Recognition of a DUF1871 protein by an antibody Fv

The target is a DUF1871 domain-containing protein from Bacillota, and the sequence used here may represent one domain of it.

Target sequence: MLHILVKKIIDEWDPLDLFPYAPEDEYEEEIKKIEEYIRNASLDKDTLAKEIYTMFRRRFGSDIFTESLESCITIANKILDTSHDN

Starting Fv: VH: QVQLVQSGAEVKKPGASVKVSCRASGYTSTDFYISWVRQAPGQGLEWMGWINLNSGESDYSQKLQGRVTMTTDTSTNTVYMELRTLQSDDTAVYYCARSYFRFYRNRGGVVIGVWGQGTTVTVSS VL: DVVMTQSPLSLPVTLGQPASISCRSSQSLLHSNGKTYLNWFQQGPGQSPRRLIYKASKRLSGVPDRFSGSGSGTDFTLKISRVEAEDVGVYYCMQNLQYPPTFGGGTKVEIK

Predicted starting complex, target first:
Amino acid sequence: MLHILVKKIIDEWDPLDLFPYAPEDEYEEEIKKIEEYIRNASLDKDTLAKEIYTMFRRRFGSDIFTESLESCITIANKILDTSHDN
Amino acid sequence: QVQLVQSGAEVKKPGASVKVSCRASGYTSTDFYISWVRQAPGQGLEWMGWINLNSGESDYSQKLQGRVTMTTDTSTNTVYMELRTLQSDDTAVYYCARSYFRFYRNRGGVVIGVWGQGTTVTVSS
Amino acid sequence: DVVMTQSPLSLPVTLGQPASISCRSSQSLLHSNGKTYLNWFQQGPGQSPRRLIYKASKRLSGVPDRFSGSGSGTDFTLKISRVEAEDVGVYYCMQNLQYPPTFGGGTKVEIK
Repeated sequence: MLHILVKKIIDEWDPLDLFPYAPEDEYEEEIKKIEEYIRNASLDKDTLAKEIYTMFRRRFGSDIFTESLESCITIANKILDTSHDN
Repeated sequence: QVQLVQSGAEVKKPGASVKVSCRASGYTSTDFYISWVRQAPGQGLEWMGWINLNSGESDYSQKLQGRVTMTTDTSTNTVYMELRTLQSDDTAVYYCARSYFRFYRNRGGVVIGVWGQGTTVTVSS
Repeated sequence: DVVMTQSPLSLPVTLGQPASISCRSSQSLLHSNGKTYLNWFQQGPGQSPRRLIYKASKRLSGVPDRFSGSGSGTDFTLKISRVEAEDVGVYYCMQNLQYPPTFGGGTKVEIK
């Protein structure tokens, strides 16, 4: 349930501009880390947003991952608001 | 920060080959791609192809197929682009650029990030 | 390949005045996912290109807000609201929807 939700939100976001042609599991590593964060940590949106921002920048670099922290806040809110319904 | 540092300028005669290096530093990625783009004097940008630094997998523009070879050395995080059978119209600045790439059949998305400083190759008799 | 056509080829501008650069693609760059796969690059004199705009309208970090991108489908515009001396150079559009990626022919912005 959580995996399907997070996957939908991250895939629709497509922060690397890849999904015209990327495989379905392109962001699976990041999705799993987000799920683990939610299960094991605070449900604070600002902390989740920073984790998303740091995770993508660390893996891909700021020249490839160009989304703002503000964009990550929007994504974190979507994840937490929807996961709250479960 | 990702940085790409290229080898120095080259002067070649027609028929010779040139091999340009591009060394990456700044972070690690399992899908670290380098694209090569050239710019003839007074001309626009021409995409030449790409190589995955980690796997060595590559693809070349159809125009240059058969004349270009790209290779990697993972121990130094370096990519090489070799262009053979040089002609005067191969005179250009050659750029490497960090990219991220997904390919599906004959379609694929390419995102281009940071660029190297460029390497001037002059082909003259 | 997707053909990218820029106009004008040369754009002399007075400092402090706006500039507008057009780019047209031979195919729509709007994907069914609602996103538009158009980039703008800036190349200063003697410099390597650098990315300014992605997804047609999103500025990269550190790009001044006087730069704005707009358009969808096949017609795109890069605007500079108030040209500064550091803005001189050649601007390229690039599509990244179809392989291989392709560039426009460039627009040279210069101070008159």

The site consists of two loops and the adjoining helices. One loop runs from Asp14 to Pro23 and mixes carboxylates with leucines, prolines and aromatic rings, with Glu26 in the helix beyond. The other runs from Gly61 to Glu67 and follows the helical residues Arg58, Arg59 and Phe60. Binder residues are labelled VH or VL and numbered sequentially along each chain, not by an antibody convention; unlabelled residues belong to the target. All structures and changes in binding described here are computed predictions, and none is confirmed by measurement. Each design is built on and compared with the current lead, initially the starting Fv.

Design 1. If VH Tyr27→Phe and VH Tyr104→Arg are made, binding is predicted to be comparable to that of the starting Fv. In CDR-H1, VH Tyr27 lies against Phe60 and Gly61 and hydrogen-bonds to the Phe60 backbone; phenylalanine lacks the hydroxyl and keeps no steady contact. In CDR-H3, position 104 exchanges packing against Tyr21 for packing against Pro23. Either the original contacts contribute little or the changes offset each other. Neither substitution is kept.

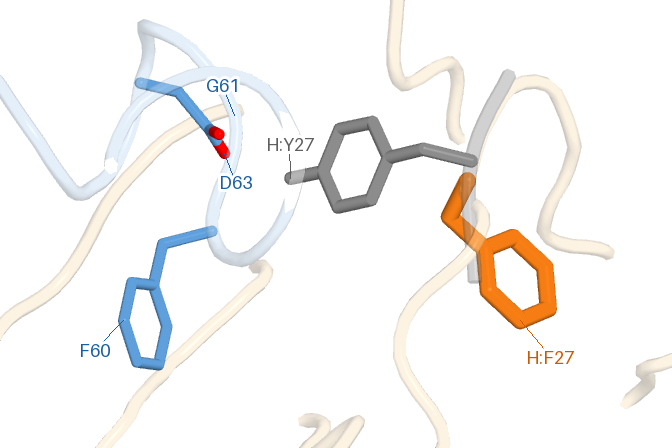
VH Tyr27→Phe, with the old side chain in gray, the new one in orange and target residues Phe60, Gly61 and Asp63 in blue. Each close-up shows one of several predicted models, with close polar atoms joined by dashes; only those that persist from model to model count as bonds in the text.

Design 2. The binder bearing VH Ile112→Met and VL Gln98→Val is expected to engage the target about as tightly as the current lead. Isoleucine and methionine alike only graze Asp63 and Ile64 from CDR-H3. In CDR-L3, the glutamine's faint contact with Tyr21 disappears with valine. Both positions seem too peripheral for these exchanges to matter, and the lead stands.

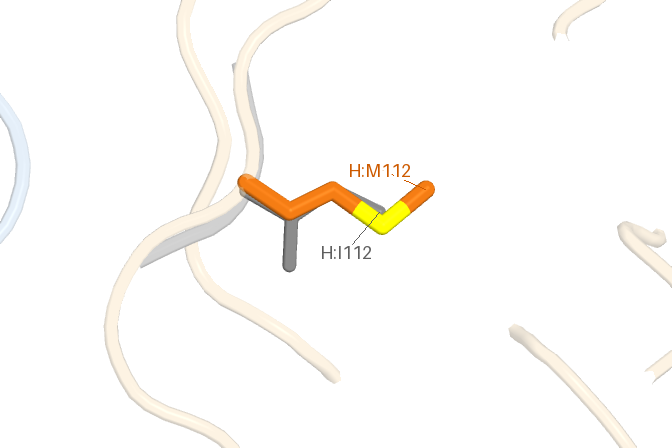
VH Ile112→Met, with no target residue near enough to be drawn.

Design 3. The pairing of VH Ser58→Thr and VH Phe103→Ser rates as neutral for predicted binding. Neither position, in CDR-H2 and CDR-H3 respectively, holds a steady contact with the target before or after. The neighbouring VH Tyr104 loses its packing against Tyr21, at no evident net cost. The pair is set aside.

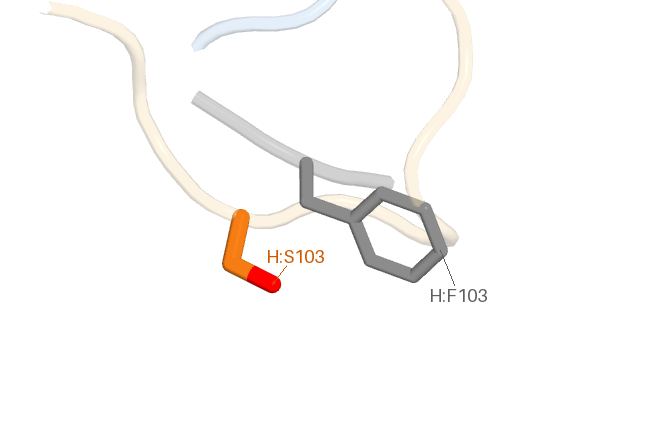
VH Phe103→Ser, with no target residue within drawing range.

Design 4. With VL Leu60→Ile and VL Leu97→Lys applied, modelled binding is maintained. In CDR-L2, isoleucine rests against Thr66 as leucine does, a conservative exchange of aliphatic shapes. In CDR-L3, VL Leu97 hydrogen-bonds to Tyr21 through its backbone, whereas lysine makes no steady contact. That bond therefore appears dispensable here. The lead is unchanged.

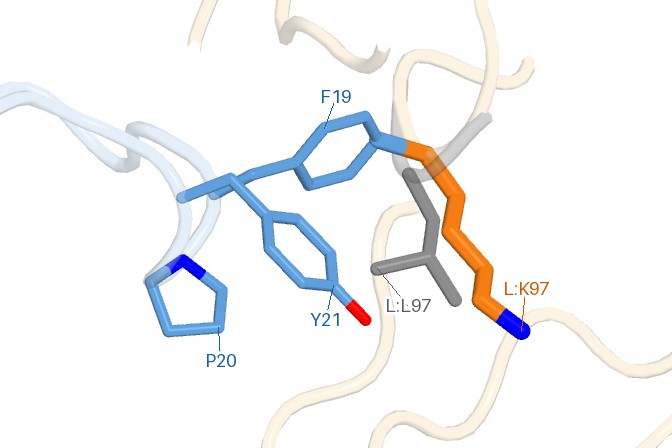
VL Leu97→Lys beside target residues Phe19, Pro20 and Tyr21.

Design 5. Carrying VH Gly113→Thr and VL Leu97→Tyr, the binder matches the current lead in computed binding. Threonine packs against Asp63, which glycine only brushes. The tyrosine settles on Pro20 in place of the backbone bond to Tyr21, and VL Asn96 gains a hydrogen bond to the Asp17 backbone. However, VH Tyr100 loses contact with Leu16 and its hydrogen bond to Glu26, while VH Tyr104 leaves Tyr21. Gains and losses plausibly cancel, and neither substitution is retained.

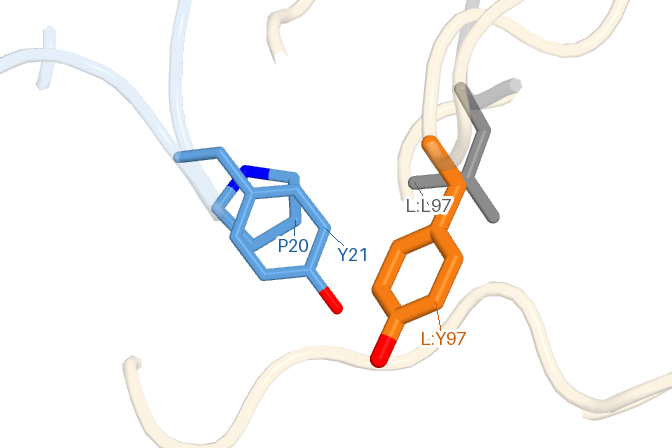
VL Leu97→Tyr beside target residues Pro20 and Tyr21.

Design 6. The VH Gly108→Phe variant is predicted to be about as able to bind as the current lead. Despite its bulk, the ring in CDR-H3 reaches Tyr21 only marginally, as glycine does. Around it, VH Arg107 gains packing with Pro20 and VL Tyr37 with Tyr21, while VH Arg102 stops packing against Pro23 and Glu26 and VL Lys35 loses its bond to the Glu12 backbone. Contacts are redistributed without apparent profit, so glycine stays.

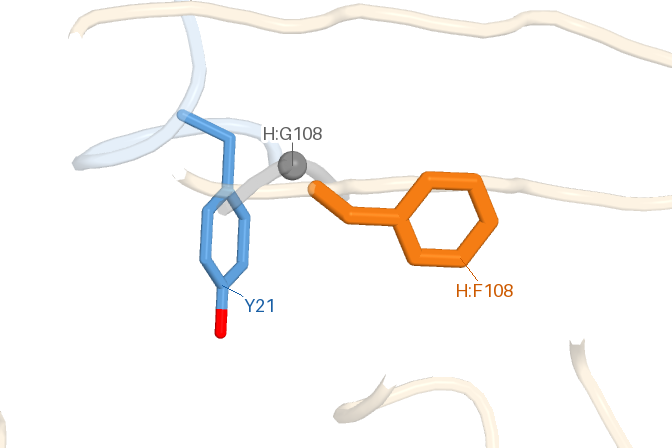
VH Gly108→Phe near target residue Tyr21.

Design 7. If VL Asn96→Arg and VL Leu97→Tyr are made, predicted binding is better. The asparagine in CDR-L3 scarcely reaches Asp17, but the longer, cationic arginine packs against it, pairs with its carboxylate and hydrogen-bonds to its backbone. VL Tyr97 keeps the backbone bond to Tyr21. Elsewhere, VH Tyr100 slips from Leu16, and VL Lys35 and VL Lys55 lose their bonds to the Glu12 and Asp14 backbones. The new salt bridge is the likeliest source of the gain, although the arginine is not tested alone. This design becomes the current lead.

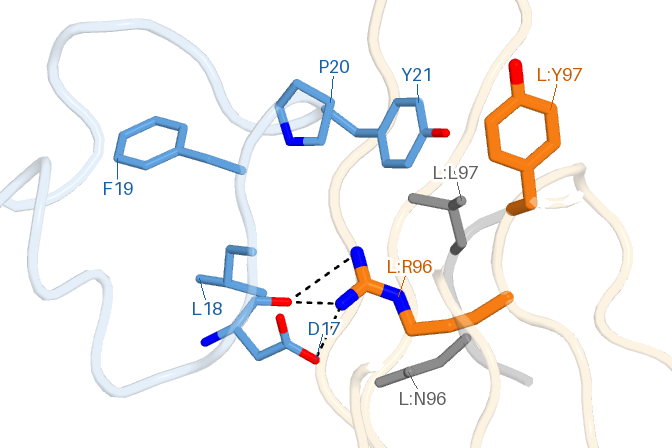
VL Asn96→Arg and VL Leu97→Tyr along the target loop from Asp17 to Tyr21.

Design 8. The binder bearing VH Val114→Leu is modelled to hold the target as tightly as the current lead. Valine, in CDR-H3, packs against Asp63 and hydrogen-bonds to it through the backbone. Leucine preserves the packing but not the bond, and VH Arg98 gains packing against the same aspartate. This looks like an even trade, and valine remains.

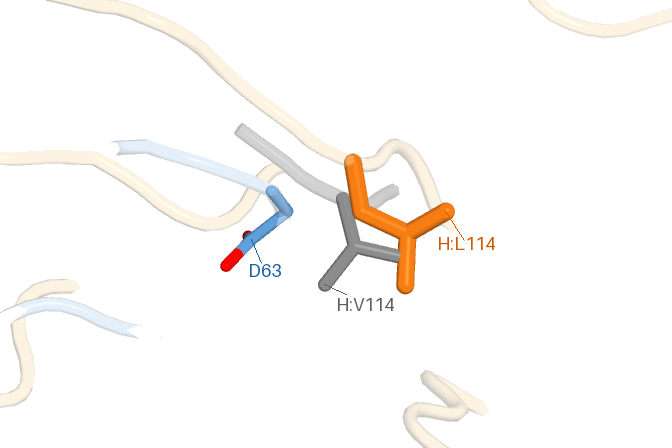
VH Val114→Leu next to target residue Asp63.

Design 9. The combination of VH Arg98→Tyr and VL Arg96→Asp counts as a heavy loss for predicted binding. In the lead, VH Arg98 of CDR-H3 forms a salt bridge with Asp63, hydrogen-bonds to the Phe60 backbone and lies against Ile64, while VL Arg96 grips Asp17. The variant cannot be placed on the target with confidence, so its contacts are unknown. Removing both cations and putting a carboxylate where it could face Asp17 probably undermines recognition of both loops, but the blame cannot be divided. Both arginines stay.

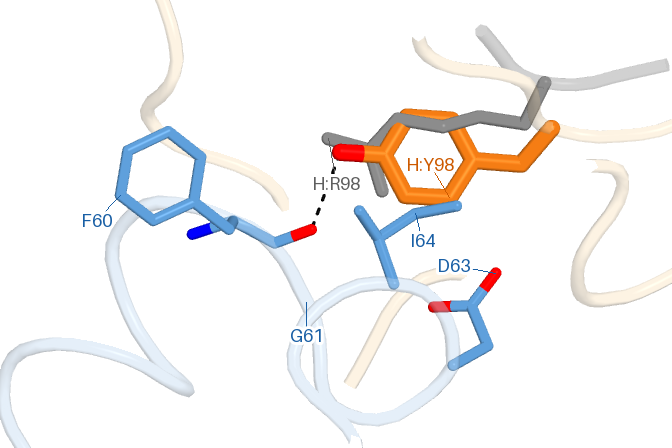
VH Arg98→Tyr with target residues Phe60, Gly61, Asp63 and Ile64.

Design 10. With VL Tyr54→Trp and VL Tyr97→Leu applied, computed binding is enhanced. The framework tyrosine at position 54 packs against Asp17 and hydrogen-bonds to Glu67; tryptophan gives up that bond but spreads its larger ring over Leu16 as well as Asp17. Leucine at 97 retains the backbone bond to Tyr21. VH Tyr100 regains Leu16, VH Arg102 meets Tyr21 and VH Val111 meets Ile64, although VL Arg96 loses its packing against Asp17. Broader nonpolar burial may explain the improvement, which belongs to the pair. Both substitutions pass into the new lead.

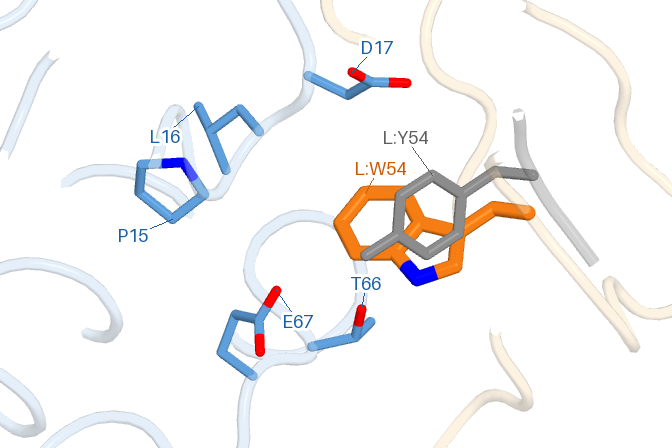
VL Tyr54→Trp among target residues Pro15, Leu16, Asp17, Thr66 and Glu67.

Design 11. Carrying VH Asn52→Asp and VL Leu97→Tyr, the binder is predicted to outperform the current lead. Position 52, in CDR-H2, has no steady target contact as either amide or carboxylate, and position 97 makes the same backbone bond to Tyr21 with either side chain. VH Thr28 gains a hydrogen bond to the backbone of Arg58, while VH Arg102 leaves Tyr21. These small shifts do not clearly explain the result. The design becomes the current lead, with tyrosine restored at VL 97.

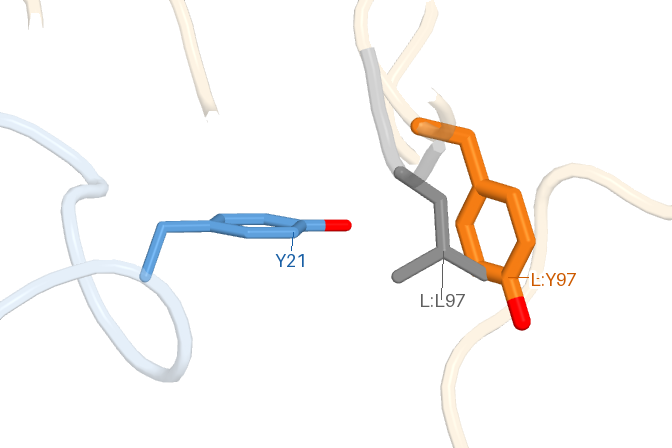
VL Leu97→Tyr next to target residue Tyr21.

Design 12. The variant with VH Gly108→Thr and VL Tyr97→Asp is expected to be less able to bind. Threonine, like glycine, only skims Tyr21. The aspartate loses the backbone bond to Tyr21 and stays in slight contact with it; new packing of VH Val2 against Asp63 and VL His31 against Tyr21 does not compensate. Since design 4 sheds that bond without penalty, a negative charge near an already acidic loop is a more plausible cause, though the threonine may contribute. The lead stands.

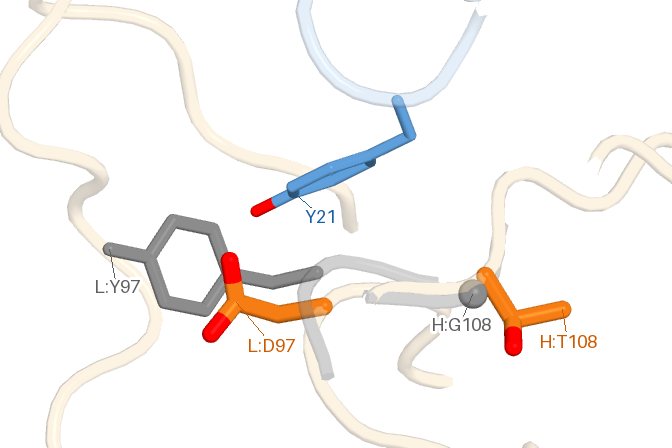
VL Tyr97→Asp and VH Gly108→Thr around target residue Tyr21.

Design 13. If VH Tyr100→Val and VH Gly108→Phe are made, binding is predicted to be poorer. From CDR-H3, VH Tyr100 spans Leu16, Leu18, Phe60 and Ile64, and its hydroxyl bonds to Glu26. Valine reaches only Ile64, and phenylalanine at 108 again just grazes Tyr21. VH Asp31 comes close to the like-charged Glu26, and VL Tyr97 loses its bond to Tyr21, although VH Arg102 gains packing with Leu18 and VL Lys58 a salt bridge with Glu67. Because VH Gly108→Phe alone is neutral on an earlier lead, the missing tyrosine is the probable cause. Neither substitution is kept.

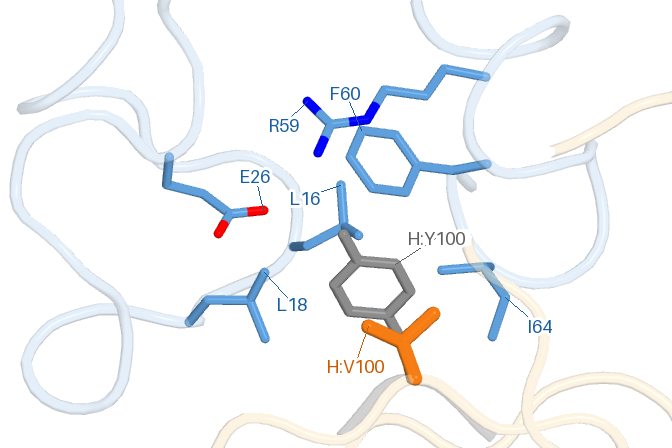
VH Tyr100→Val with target residues Leu16, Leu18, Glu26, Arg59, Phe60 and Ile64.

Design 14. The binder bearing VH Ser58→Thr is computed to engage the target more tightly than the current lead. Neither side chain makes steady contact, and the only change noted at the interface is that VH Arg98 stops packing against Ile64, so the contacts offer no explanation. The added methyl might influence CDR-H2 indirectly. Any such effect may depend on context, since the same substitution is neutral alongside VH Phe103→Ser in design 3. This design becomes the current lead.

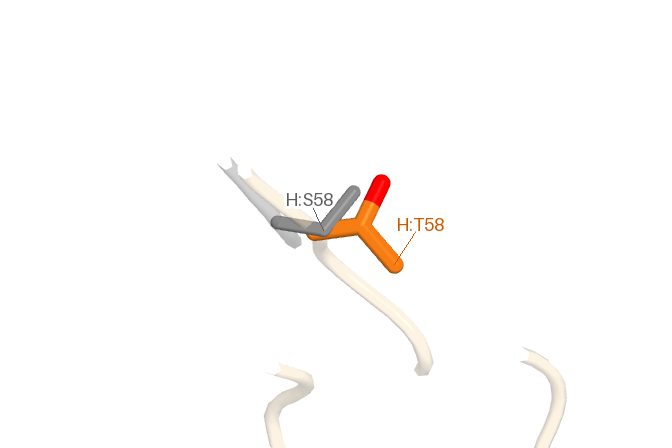
VH Ser58→Thr, with no target residue close enough to appear.

Design 15. VH Tyr27→Ile rates as neutral for predicted binding. In this lead the tyrosine no longer holds a steady target contact, and isoleucine makes none either. VH Arg98 recovers its packing against Ile64, while VH Asp31 loses a salt bridge with Arg59. As design 1 also suggests, the position seems to tolerate other hydrophobic side chains. Tyrosine stays.

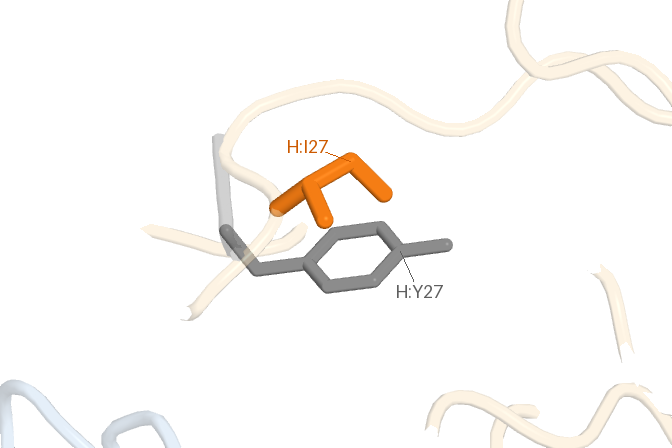
VH Tyr27→Ile, with no target residue near enough to be shown.

Design 16. With VH Arg98→Gln applied, modelled binding is greatly reduced. The arginine packs against Asp63, forms a salt bridge with it and hydrogen-bonds to the Phe60 backbone. Glutamine can donate hydrogen bonds but is shorter and uncharged, and no reliable arrangement of the complex emerges. This single substitution isolates the importance of VH Arg98, presumably a matter of charge and reach, which fits design 9 as well. The arginine is retained.

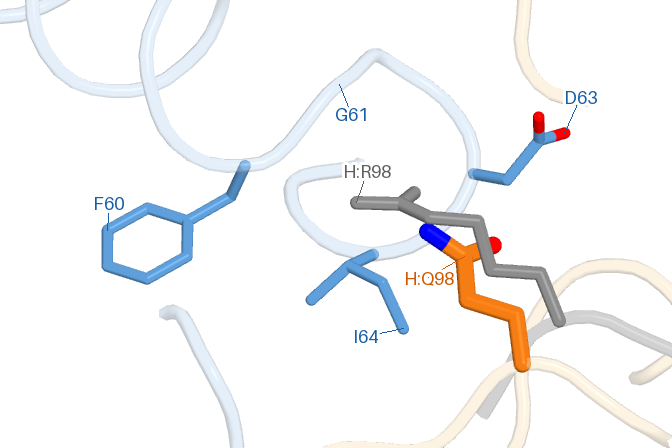
VH Arg98→Gln with target residues Phe60, Gly61, Asp63 and Ile64.

The best design overall is design 14, which differs from the starting Fv by VH Asn52→Asp, VH Ser58→Thr, VL Tyr54→Trp, VL Asn96→Arg and VL Leu97→Tyr. It is predicted to bind far better than the start, and its interface is modelled with confidence.

Final Fv: VH: QVQLVQSGAEVKKPGASVKVSCRASGYTSTDFYISWVRQAPGQGLEWMGWIDLNSGETDYSQKLQGRVTMTTDTSTNTVYMELRTLQSDDTAVYYCARSYFRFYRNRGGVVIGVWGQGTTVTVSS VL: DVVMTQSPLSLPVTLGQPASISCRSSQSLLHSNGKTYLNWFQQGPGQSPRRLIWKASKRLSGVPDRFSGSGSGTDFTLKISRVEAEDVGVYYCMQRYQYPPTFGGGTKVEIK

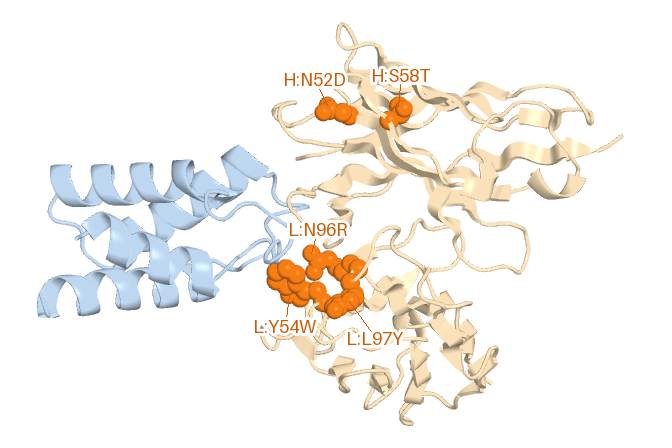
The final complex, with the target in pale blue, the binder in pale orange and the side chains that differ from the start as orange spheres.

Against this target, the predictions favor long, cationic side chains at the loop aspartates, with aromatic rings over the nonpolar surface between them. The firmest preference is for arginine at VH 98, joining Asp63 to the Phe60 backbone. Arginine at VL 96 is favored opposite Asp17, with tryptophan at VL 54 packing alongside, though each is introduced with a partner substitution. Tyrosine at VH 100 suits the patch of Leu16, Leu18, Phe60 and Ile64 while reaching Glu26, which VH Arg102 also pairs with. At VL 97, leucine and tyrosine both serve, bonding to Tyr21 through the backbone. VH Asp52 and VH Thr58 belong to the preferred design for reasons the contacts leave unexplained, and added bulk at peripheral positions brings little. The predictions argue against replacing VH Arg98 with a neutral residue and, less certainly, against shrinking VH Tyr100 or placing carboxylates at VL 96 or VL 97, beside the target's acidic loop.